# Nanobody design against toxin HigB-1

Target, the bacterial toxin HigB-1: MAIKSFSHKGLKKFYENGDESGLNSNHTNAIGKILDFIDGSHHPKDLKAIFQRKFSEKKGSGSGVYSIEVNGNWRITFQIVDDGAIFLDYLDYHGKKIKSR

Starting nanobody (VHH), numbered sequentially along the chain: ELQLVESGGGLVQAGGSLTVSCAASGRTSSIRWMGWSRQAPGKERELVAGIKWYGSTEYADSVKGRFTISRDNAKNTLYLQMNSLKPEDTAMYYCAAGVKTPSDLLDLDAVDYWGQGTQVTVSG

Predicted starting complex, target first:
């Protein structure tokens, strides 16, 4: 599915230009893989098959909101609409819960 | 339009080293992966090394441990460092690029753009 928008400027620079300056350098290989699989997937179940327990759908927070673990605390989050991925974000979930906003 | 121009080929003795380069120009922001192929006389073209836009690499078994692919994103330049060269490495080396990352970086069918090639000749 096409990646249509980013909420995180560092992710945008990385995906579009290879510019790592807005990201943790220890994560950029994993982030790159995640972005490529999102772009190459047709359905959320494809991402679930690849990432297994690292992939989750955020129940109760909104339909079509997903999360993929970069490492234990950091996530790529996004929504899927009309076969496109939107609002890609890169978050530290340490001390934050999806339900708390 | 994307253009790929190779350079750095030449004659080298067996056991020697050589670096070839590929300068990319034009629509370079559309590149998701790049690679090096080679074609020896009378043989089919084969991809020997590939690199994804985020730095992940793959190598053909025939060159693994001897060749290193790398990319300078600021210069839009792809490199292939070739060490421990053998006569069987003699070939025309072609730069390759694609706009969609394939599952197999050594898949010739995934290449969208080719360079003109640079000759590498390894002799005793």
């Amino acid at each position: 599915m096409a990646i249509k928008s980013f909420s995180h400027k560092g992710l945008k620079k990385f995906y579009e230009n290879g510019d790592e300056s807005g990201l943790n350098s220890n994560h950029t290989n994993a982030i790159g893989k995640i972005l490529d699989f999102i772009d190459g997937s047709h359905h959320p179940k494809d991402l679930k098959a690849i990432f297994q327990r690292k992939f989750s759908e955020k129940k109760g927070s909104g339909s079509g909101v997903y999360s993929i673990e970069v490492n234990g605390n950091w996530r790529i989050t996004f929504q899927i609409v009309d076969d496109g991925a939107i609002f890609l974000d890169y978050l530290d979930y340490h001390g934050k819960k999806i339900k708390s906003r | 339009e994307l253009q790929l121009v190779e350079s750095g080929g030449g004659l080298v003795q067996a056991g020697g080293s050589l670096t070839v380069s590929c300068a990319a120009s034009g629509r370079t922001s559309s590149i998701r992966w790049m690679g090096w192929s080679r074609q020896a006389p009378g043989k089919e073209r084969e991809l020997v090394a590939g690199i994804k836009w985020y730095g992940s690499t793959e190598y053909a078994d025939s060159v693994k441990g001897r060749f290193t692919i790398s990319r300078d994103n600021a210069k839009n330049t792809l490199y292939l460092q070739m060490n421990s060269l053998k006569p069987e490495d003699t070939a025309m080396y072609y730069c390759a690029a694609g706009v969609k990352t394939p599952s197999d970086l050594l898949d010739l069918d995934a290449v969208d753009y080719w360079g003109q090639g640079t000759q590498v000749t390894v002799s005793g």

All structures and changes in binding were computed, not measured.

1. Binding after S29K and R32S, both in the binder's CDR1, was predicted to be far weaker than for the starting design, which served as the reference. Arg32 had packed against target Tyr15 and hydrogen-bonded to its backbone, while Ser29 only grazed target Glu16. The variant had no reliable binding pose. Losing the long arginine side chain seemed the likelier cause, although the pair did not separate the two effects.

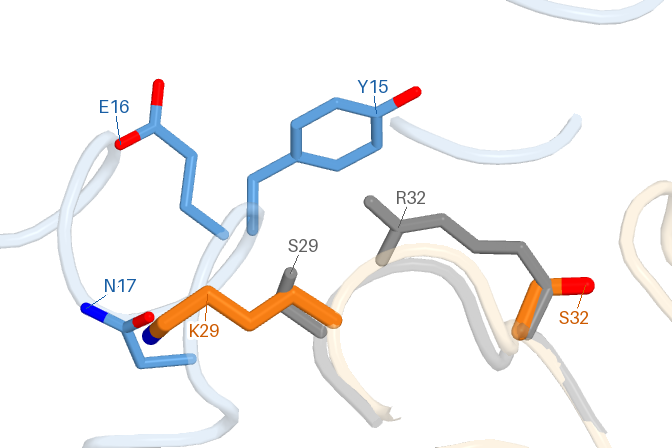
R32S and S29K overlaid on the reference pose, with old side chains gray, new ones orange, and target Tyr15, Glu16 and Asn17 blue. The close-ups each come from a single predicted structure, whose polar contacts are dashed; a bond that most other predictions lack is treated as absent in the text.

2. The predicted interaction between the target and the S29R/R32Y variant suffered badly, and the pair was dropped. The binder could no longer be placed with confidence. Tyrosine offered bulk and a hydroxyl at position 32, but its rigid ring may have been unable to reach the backbone of target Tyr15 as the flexible arginine had.

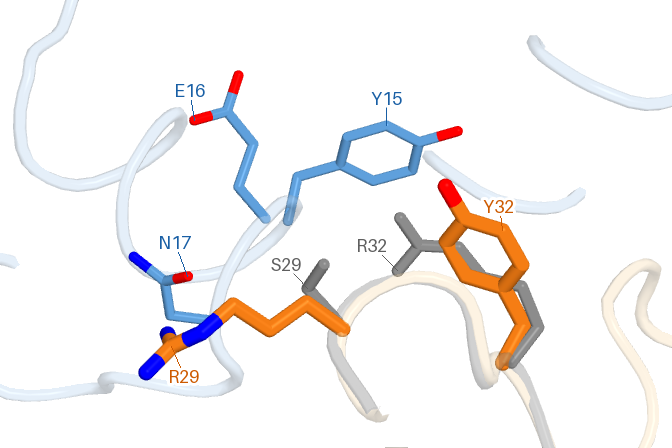
R32Y and S29R overlaid on the reference pose near target Tyr15, Glu16 and Asn17.

3. The K100R/D104N variant was expected to bind about as well as the reference. These CDR3 substitutions kept a positive charge and removed a negative one. Neither position made steady contact with the target before or after, which fitted the neutral result, and the reference was unchanged.

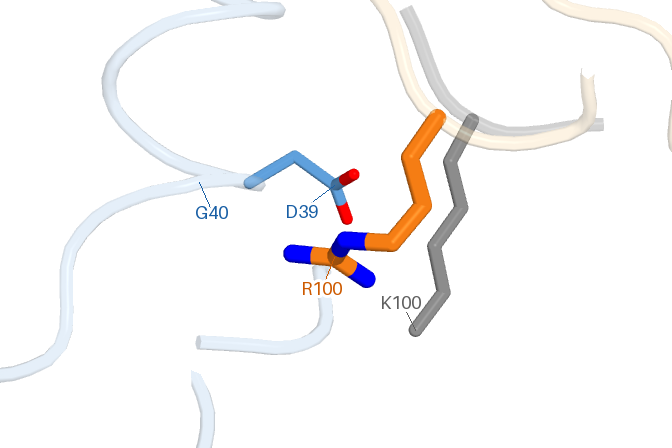
K100R with target Asp39 and Gly40.

4. When S30R was modeled, the stability of the complex was essentially unaffected. Neither the small serine nor the much longer, charged arginine engaged the target consistently from this CDR1 position. The starting design remained the reference.

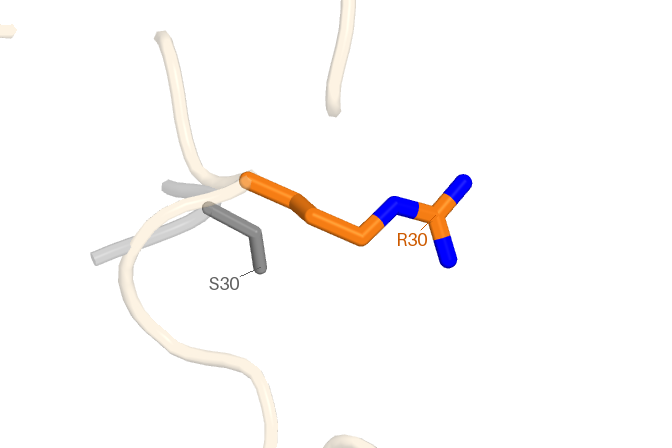
S30R, with no target residue near enough to be drawn.

5. In the prediction, W53N and T101Y rendered the binder far less sticky toward the target. Trp53 in CDR2 had lain against target Phe14, Tyr15, Gly32, Leu35 and Asp36 and hydrogen-bonded to that aspartate. Thr101 in CDR3 had also touched and hydrogen-bonded to target Asp36. The variant had no dependable pose and was set aside. Asparagine was probably too small and polar to cover this largely hydrophobic patch, and tyrosine may have crowded the threonine's site.

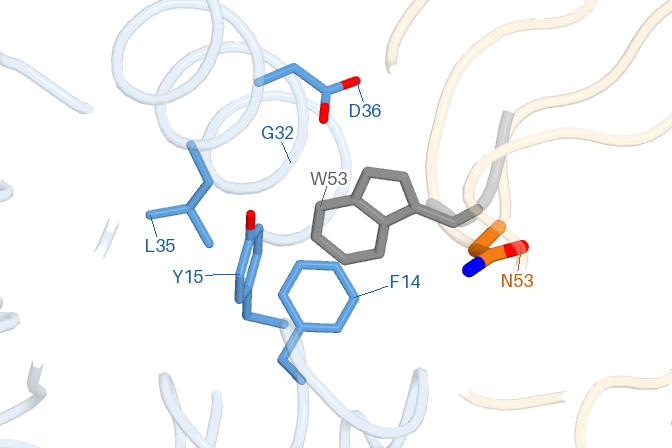
W53N overlaid on the reference pose with target Phe14, Tyr15, Gly32, Leu35 and Asp36.

6. Modeling indicated that S30R with S56D strengthened the interface. Ser56 in CDR2 had only brushed target Asn29, whereas Asp56 hydrogen-bonded to it and formed a salt bridge with target Lys33. The binder's framework residue Asn73 also came against target Gly18, while its Tyr54 stopped packing against target Asn29. Arg30 made no steady contact and had been neutral alone, so the gain most plausibly came from placing a carboxylate beside an amide and a positive charge. This variant became the reference, carrying both substitutions forward.

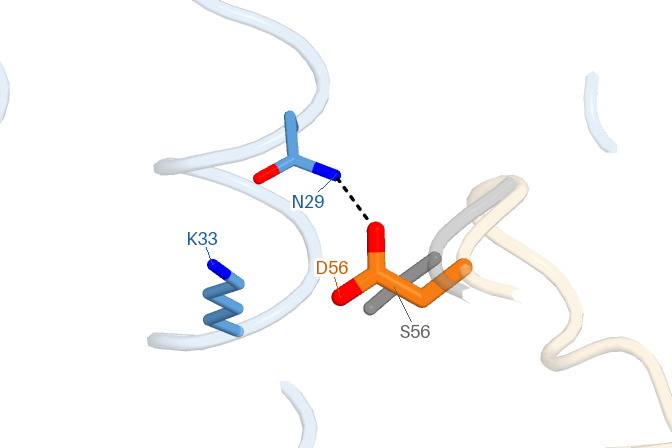
S56D with target Asn29 and Lys33.

7. Binding after W33I was predicted to be stronger. Neither tryptophan nor isoleucine at this CDR1 position touched the target steadily, so the effect appeared indirect. The binder's Arg30 now packed against target Tyr15 and Glu16 and made a backbone-to-backbone hydrogen bond with the latter, while its Tyr54 lost contact with target Phe14. The smaller side chain may have let CDR1 settle differently against the target. W33I was kept in the new reference.

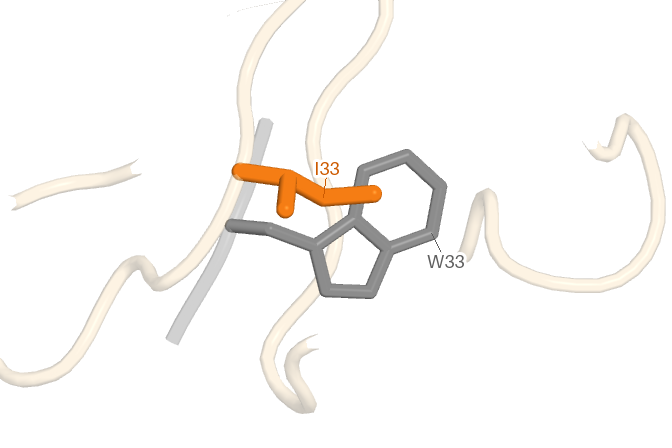
W33I, with no target residue near enough to be drawn.

8. The computed interaction between the target and the D56H variant suffered greatly. Histidine kept neither the hydrogen bond to target Asn29 nor the salt bridge to target Lys33, and the backbone of the binder's Tyr54 lost its own hydrogen bond to that asparagine. A bulkier, mostly neutral ring was apparently a poor replacement for the carboxylate, and Asp56 stayed.

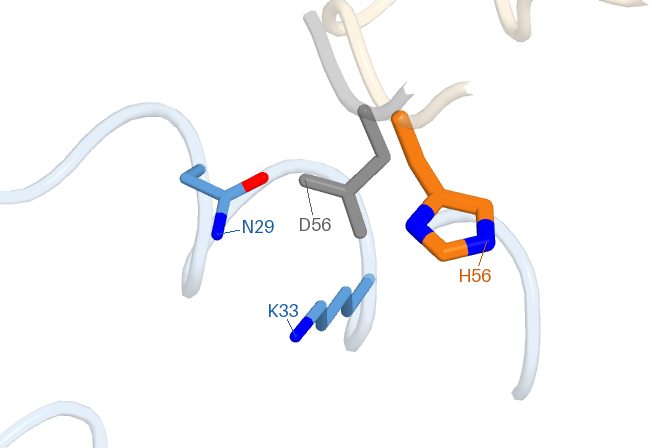
D56H with target Asn29 and Lys33.

9. The S29H/W53V variant was predicted to bind far worse and was not kept. Ser29 had made only glancing contact with target Glu16 and Asn17, whereas Trp53 had spanned the helical surface from target Phe14 and Tyr15 across to Leu35 and Asp36. No convincing pose emerged. Valine is hydrophobic but lacks the indole's broad face and hydrogen-bond donor, which probably mattered most, although a cost from His29 could not be excluded.

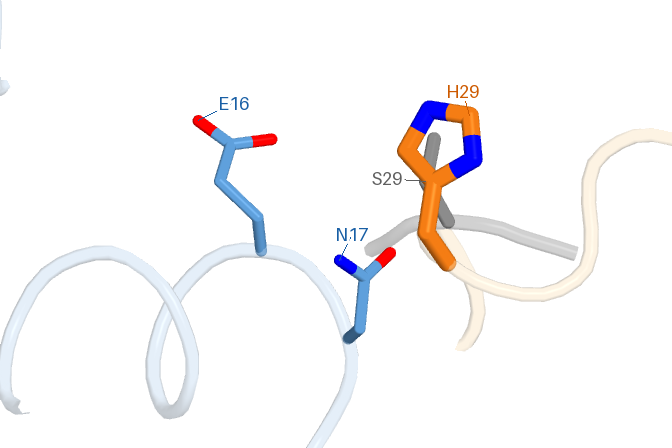
S29H overlaid on the reference pose near target Glu16 and Asn17.

10. When Y54N and T101N were modeled, the complex was severely destabilized. Tyr54 in CDR2 had rested along target Asn29, Gly32, Lys33 and Asp36, and Thr101 had hydrogen-bonded to that aspartate. The variant's placement was uncertain, and both substitutions were dropped. A glycine leaves room on a helix for a flat ring, which asparagine probably could not fill. Disturbing the threonine's hydrogen bond may also have contributed.

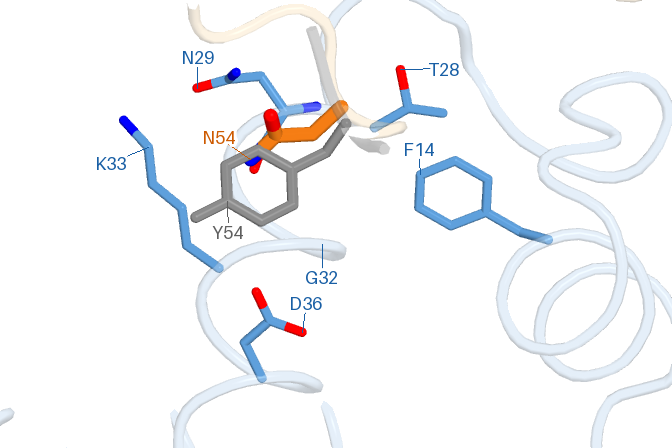
Y54N overlaid on the reference pose with target residues including Asn29, Gly32, Lys33 and Asp36.

11. S29D and R30Q made the binder less sticky toward the target in the prediction. In the reference, Arg30 packed against target Tyr15 and Glu16 and held the glutamate through both a salt bridge and a backbone hydrogen bond. Gln30 kept none of this, and the backbone of the binder's Tyr54 lost its bond to target Asn29. The binder's new Asp29 did pack against target Glu16, but bringing two negative charges together was unlikely to compensate. The reference stood.

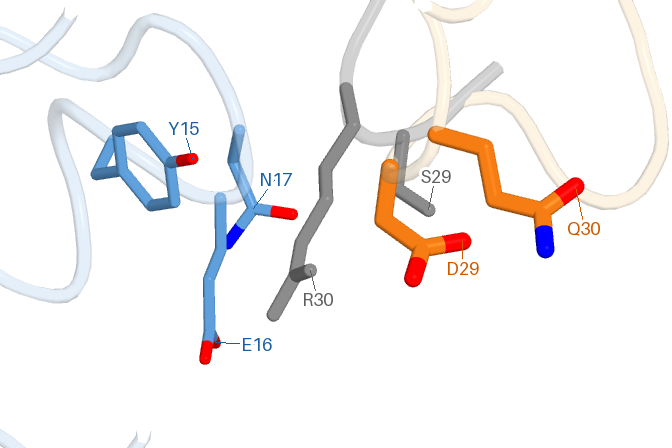
R30Q and S29D with target Tyr15, Glu16 and Asn17.

12. Modeling indicated that R32V greatly weakened the interface. This substitution alone left the binder without a reliable pose, isolating the importance of Arg32, which was retained. A short, nonpolar valine side chain could not donate a hydrogen bond to the backbone of target Tyr15 and presumably gave up the packing there too.

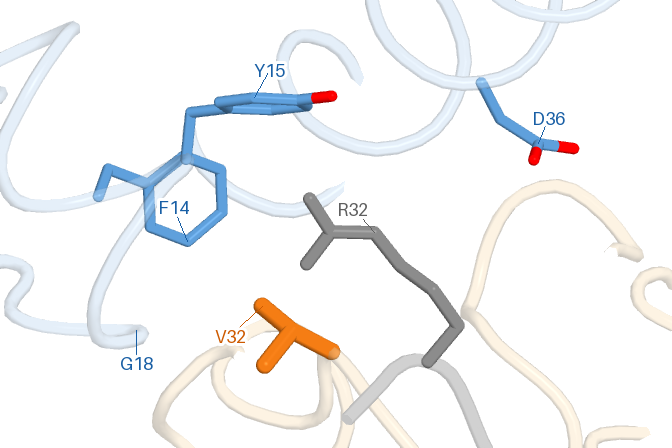
R32V with target Phe14, Tyr15, Gly18 and Asp36.

13. Binding after D56K was computed to be far weaker. Lys56 made no steady contact where aspartate had engaged target Asn29 and Lys33, and the target's lysine may have repelled it. The binder's Arg30 also lost its packing against target Tyr15 and Glu16 and its backbone hydrogen bond. Renewed contact between the binder's Tyr54 and target Phe14 did not offset these losses, so Asp56 was kept.

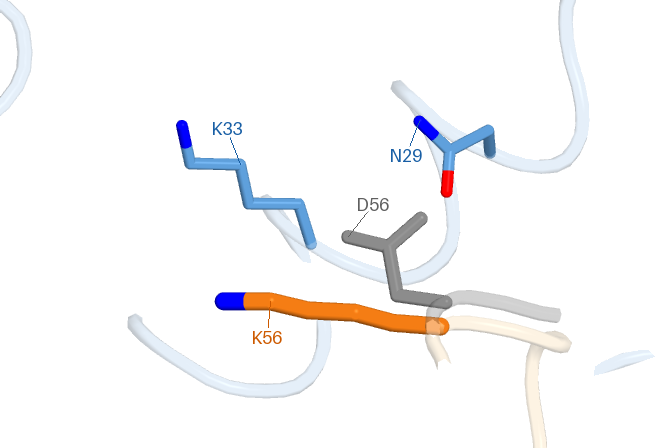
D56K with target Asn29 and Lys33.

14. The predicted interaction between the target and the R30M/R32F variant suffered heavily. Together the two arginines had held target Tyr15 and Glu16, and without them no trustworthy pose was found. Methionine and phenylalanine preserved much of the bulk but neither the charge nor the side-chain hydrogen-bond donors, suggesting that packing alone was insufficient here. Neither was adopted.

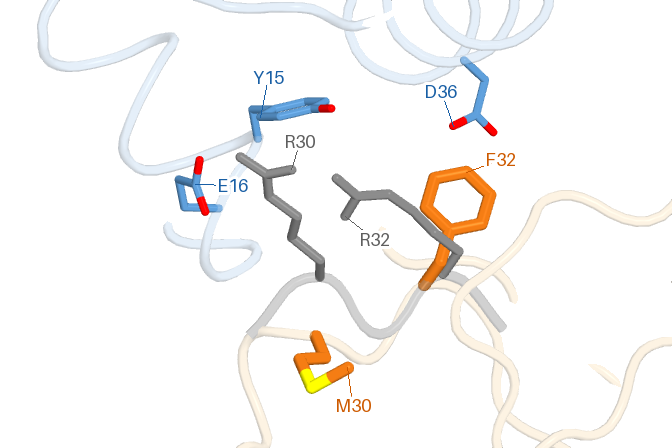
R32F and R30M overlaid on the reference pose with target Tyr15, Glu16 and Asp36.

15. The R32W/W53I variant was expected to bind far worse and was discarded. Both original residues had packed against target Tyr15, and the variant could not be positioned reliably. Isoleucine could not reproduce the hydrogen bond from Trp53 to target Asp36, and a tryptophan at binder position 32 apparently did not stand in for the lost one. Either substitution could have accounted for the result.

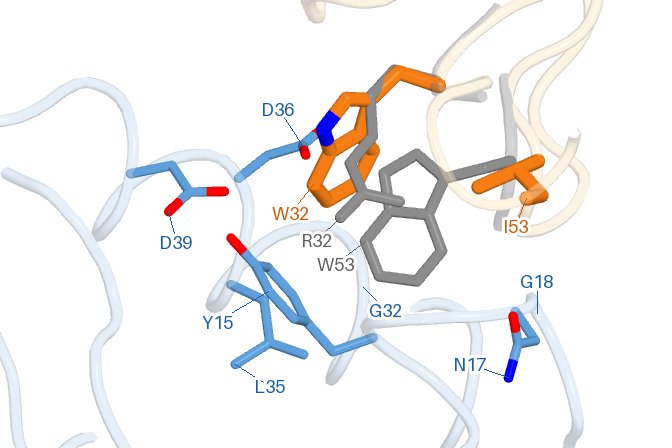
R32W and W53I overlaid on the reference pose with target residues including Tyr15, Gly32, Leu35 and Asp36.

16. When R30S was modeled, the complex was destabilized. Restoring the original serine removed the packing against target Tyr15 and all of this position's contacts with target Glu16, including the salt bridge. The backbone bond from the binder's Tyr54 to target Asn29 disappeared as well. Arg30 was retained: although neutral in the starting design, it mattered once S56D and W33I were present, presumably because it could then reach the target.

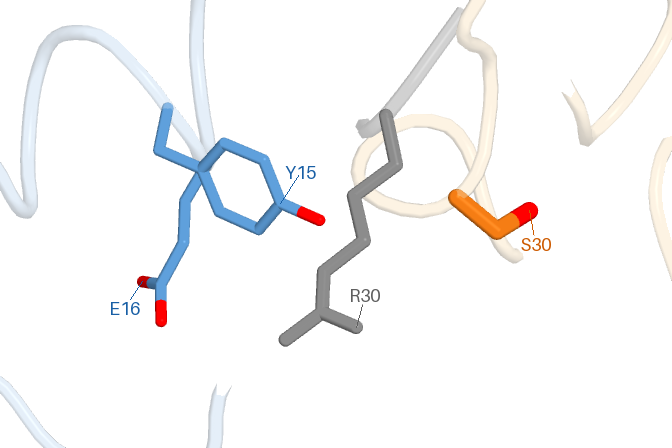
R30S with target Tyr15 and Glu16.

17. Modeling indicated that R30H with Y54R weakened the interface sharply, and the pair was rejected. There was no clear pose from which to read new contacts. Histidine was unlikely to sustain the salt bridge to target Glu16, while Arg54 would have replaced a flat ring with a positive charge near target Lys33. Their separate costs were not resolved.

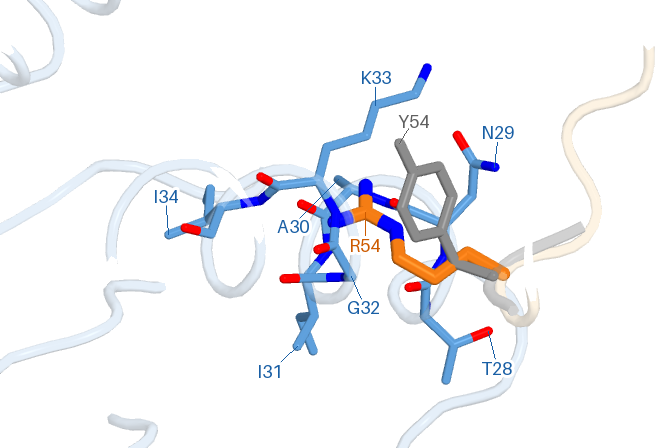
Y54R overlaid on the reference pose beside target residues Thr28 through Ile34.

18. Binding after R32F was predicted to be far weaker, leaving the reference unchanged. Even with Arg30 present, the binder had no dependable pose. Like valine, phenylalanine had no side-chain donor for the backbone of target Tyr15, supporting the inference that position 32 needed arginine's reach and polar tip more than hydrophobic bulk.

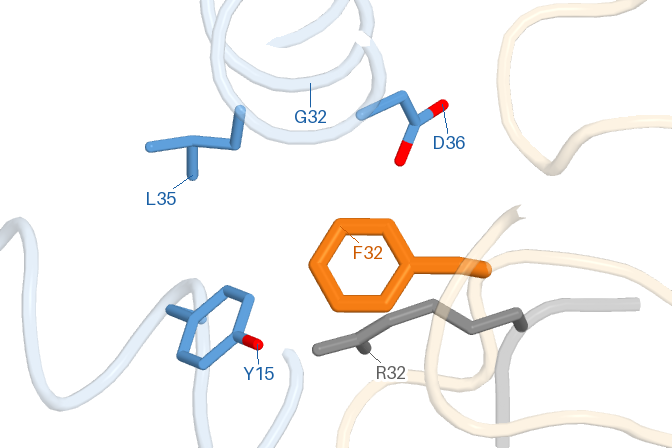
R32F with target Tyr15, Gly32, Leu35 and Asp36.

The best design carried S30R, W33I and S56D. It had a confidently modeled interface and was predicted to bind far better than the starting nanobody.

Final sequence: ELQLVESGGGLVQAGGSLTVSCAASGRTSRIRIMGWSRQAPGKERELVAGIKWYGDTEYADSVKGRFTISRDNAKNTLYLQMNSLKPEDTAMYYCAAGVKTPSDLLDLDAVDYWGQGTQVTVSG

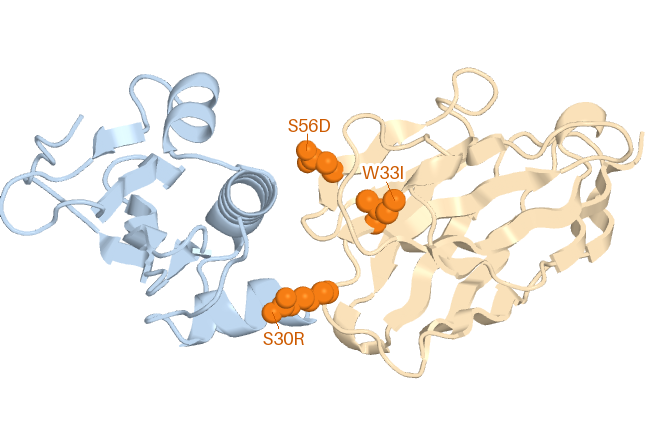
The final complex, with the target pale blue, the binder pale orange, and the side chains changed by S30R, W33I and S56D as orange spheres.

Against HigB-1, the predictions favored aromatic side chains on the target's helical surface, flanked by well-matched polar groups. The binder's Trp53 covered target Phe14, Tyr15, Gly32 and Leu35, and its Tyr54 lay along target Asn29, Gly32 and Lys33. Both Trp53 and the small, polar Thr101 hydrogen-bonded to target Asp36. These three binder residues were replaced only in paired substitutions, so their individual importance was inferred, but every such variant was predicted to bind far worse.

Single substitutions supported three charged binder residues: Arg32 for the backbone of target Tyr15, Asp56 for target Asn29 and Lys33, and Arg30 for target Glu16. Arg30 engaged only after isoleucine had replaced tryptophan at binder position 33, and framework Asn73 added a hydrogen bond to the backbone of target Gly18. The predictions argued against replacing either arginine, putting histidine or lysine at position 56, or trading the rings at positions 53 and 54 for smaller or charged side chains.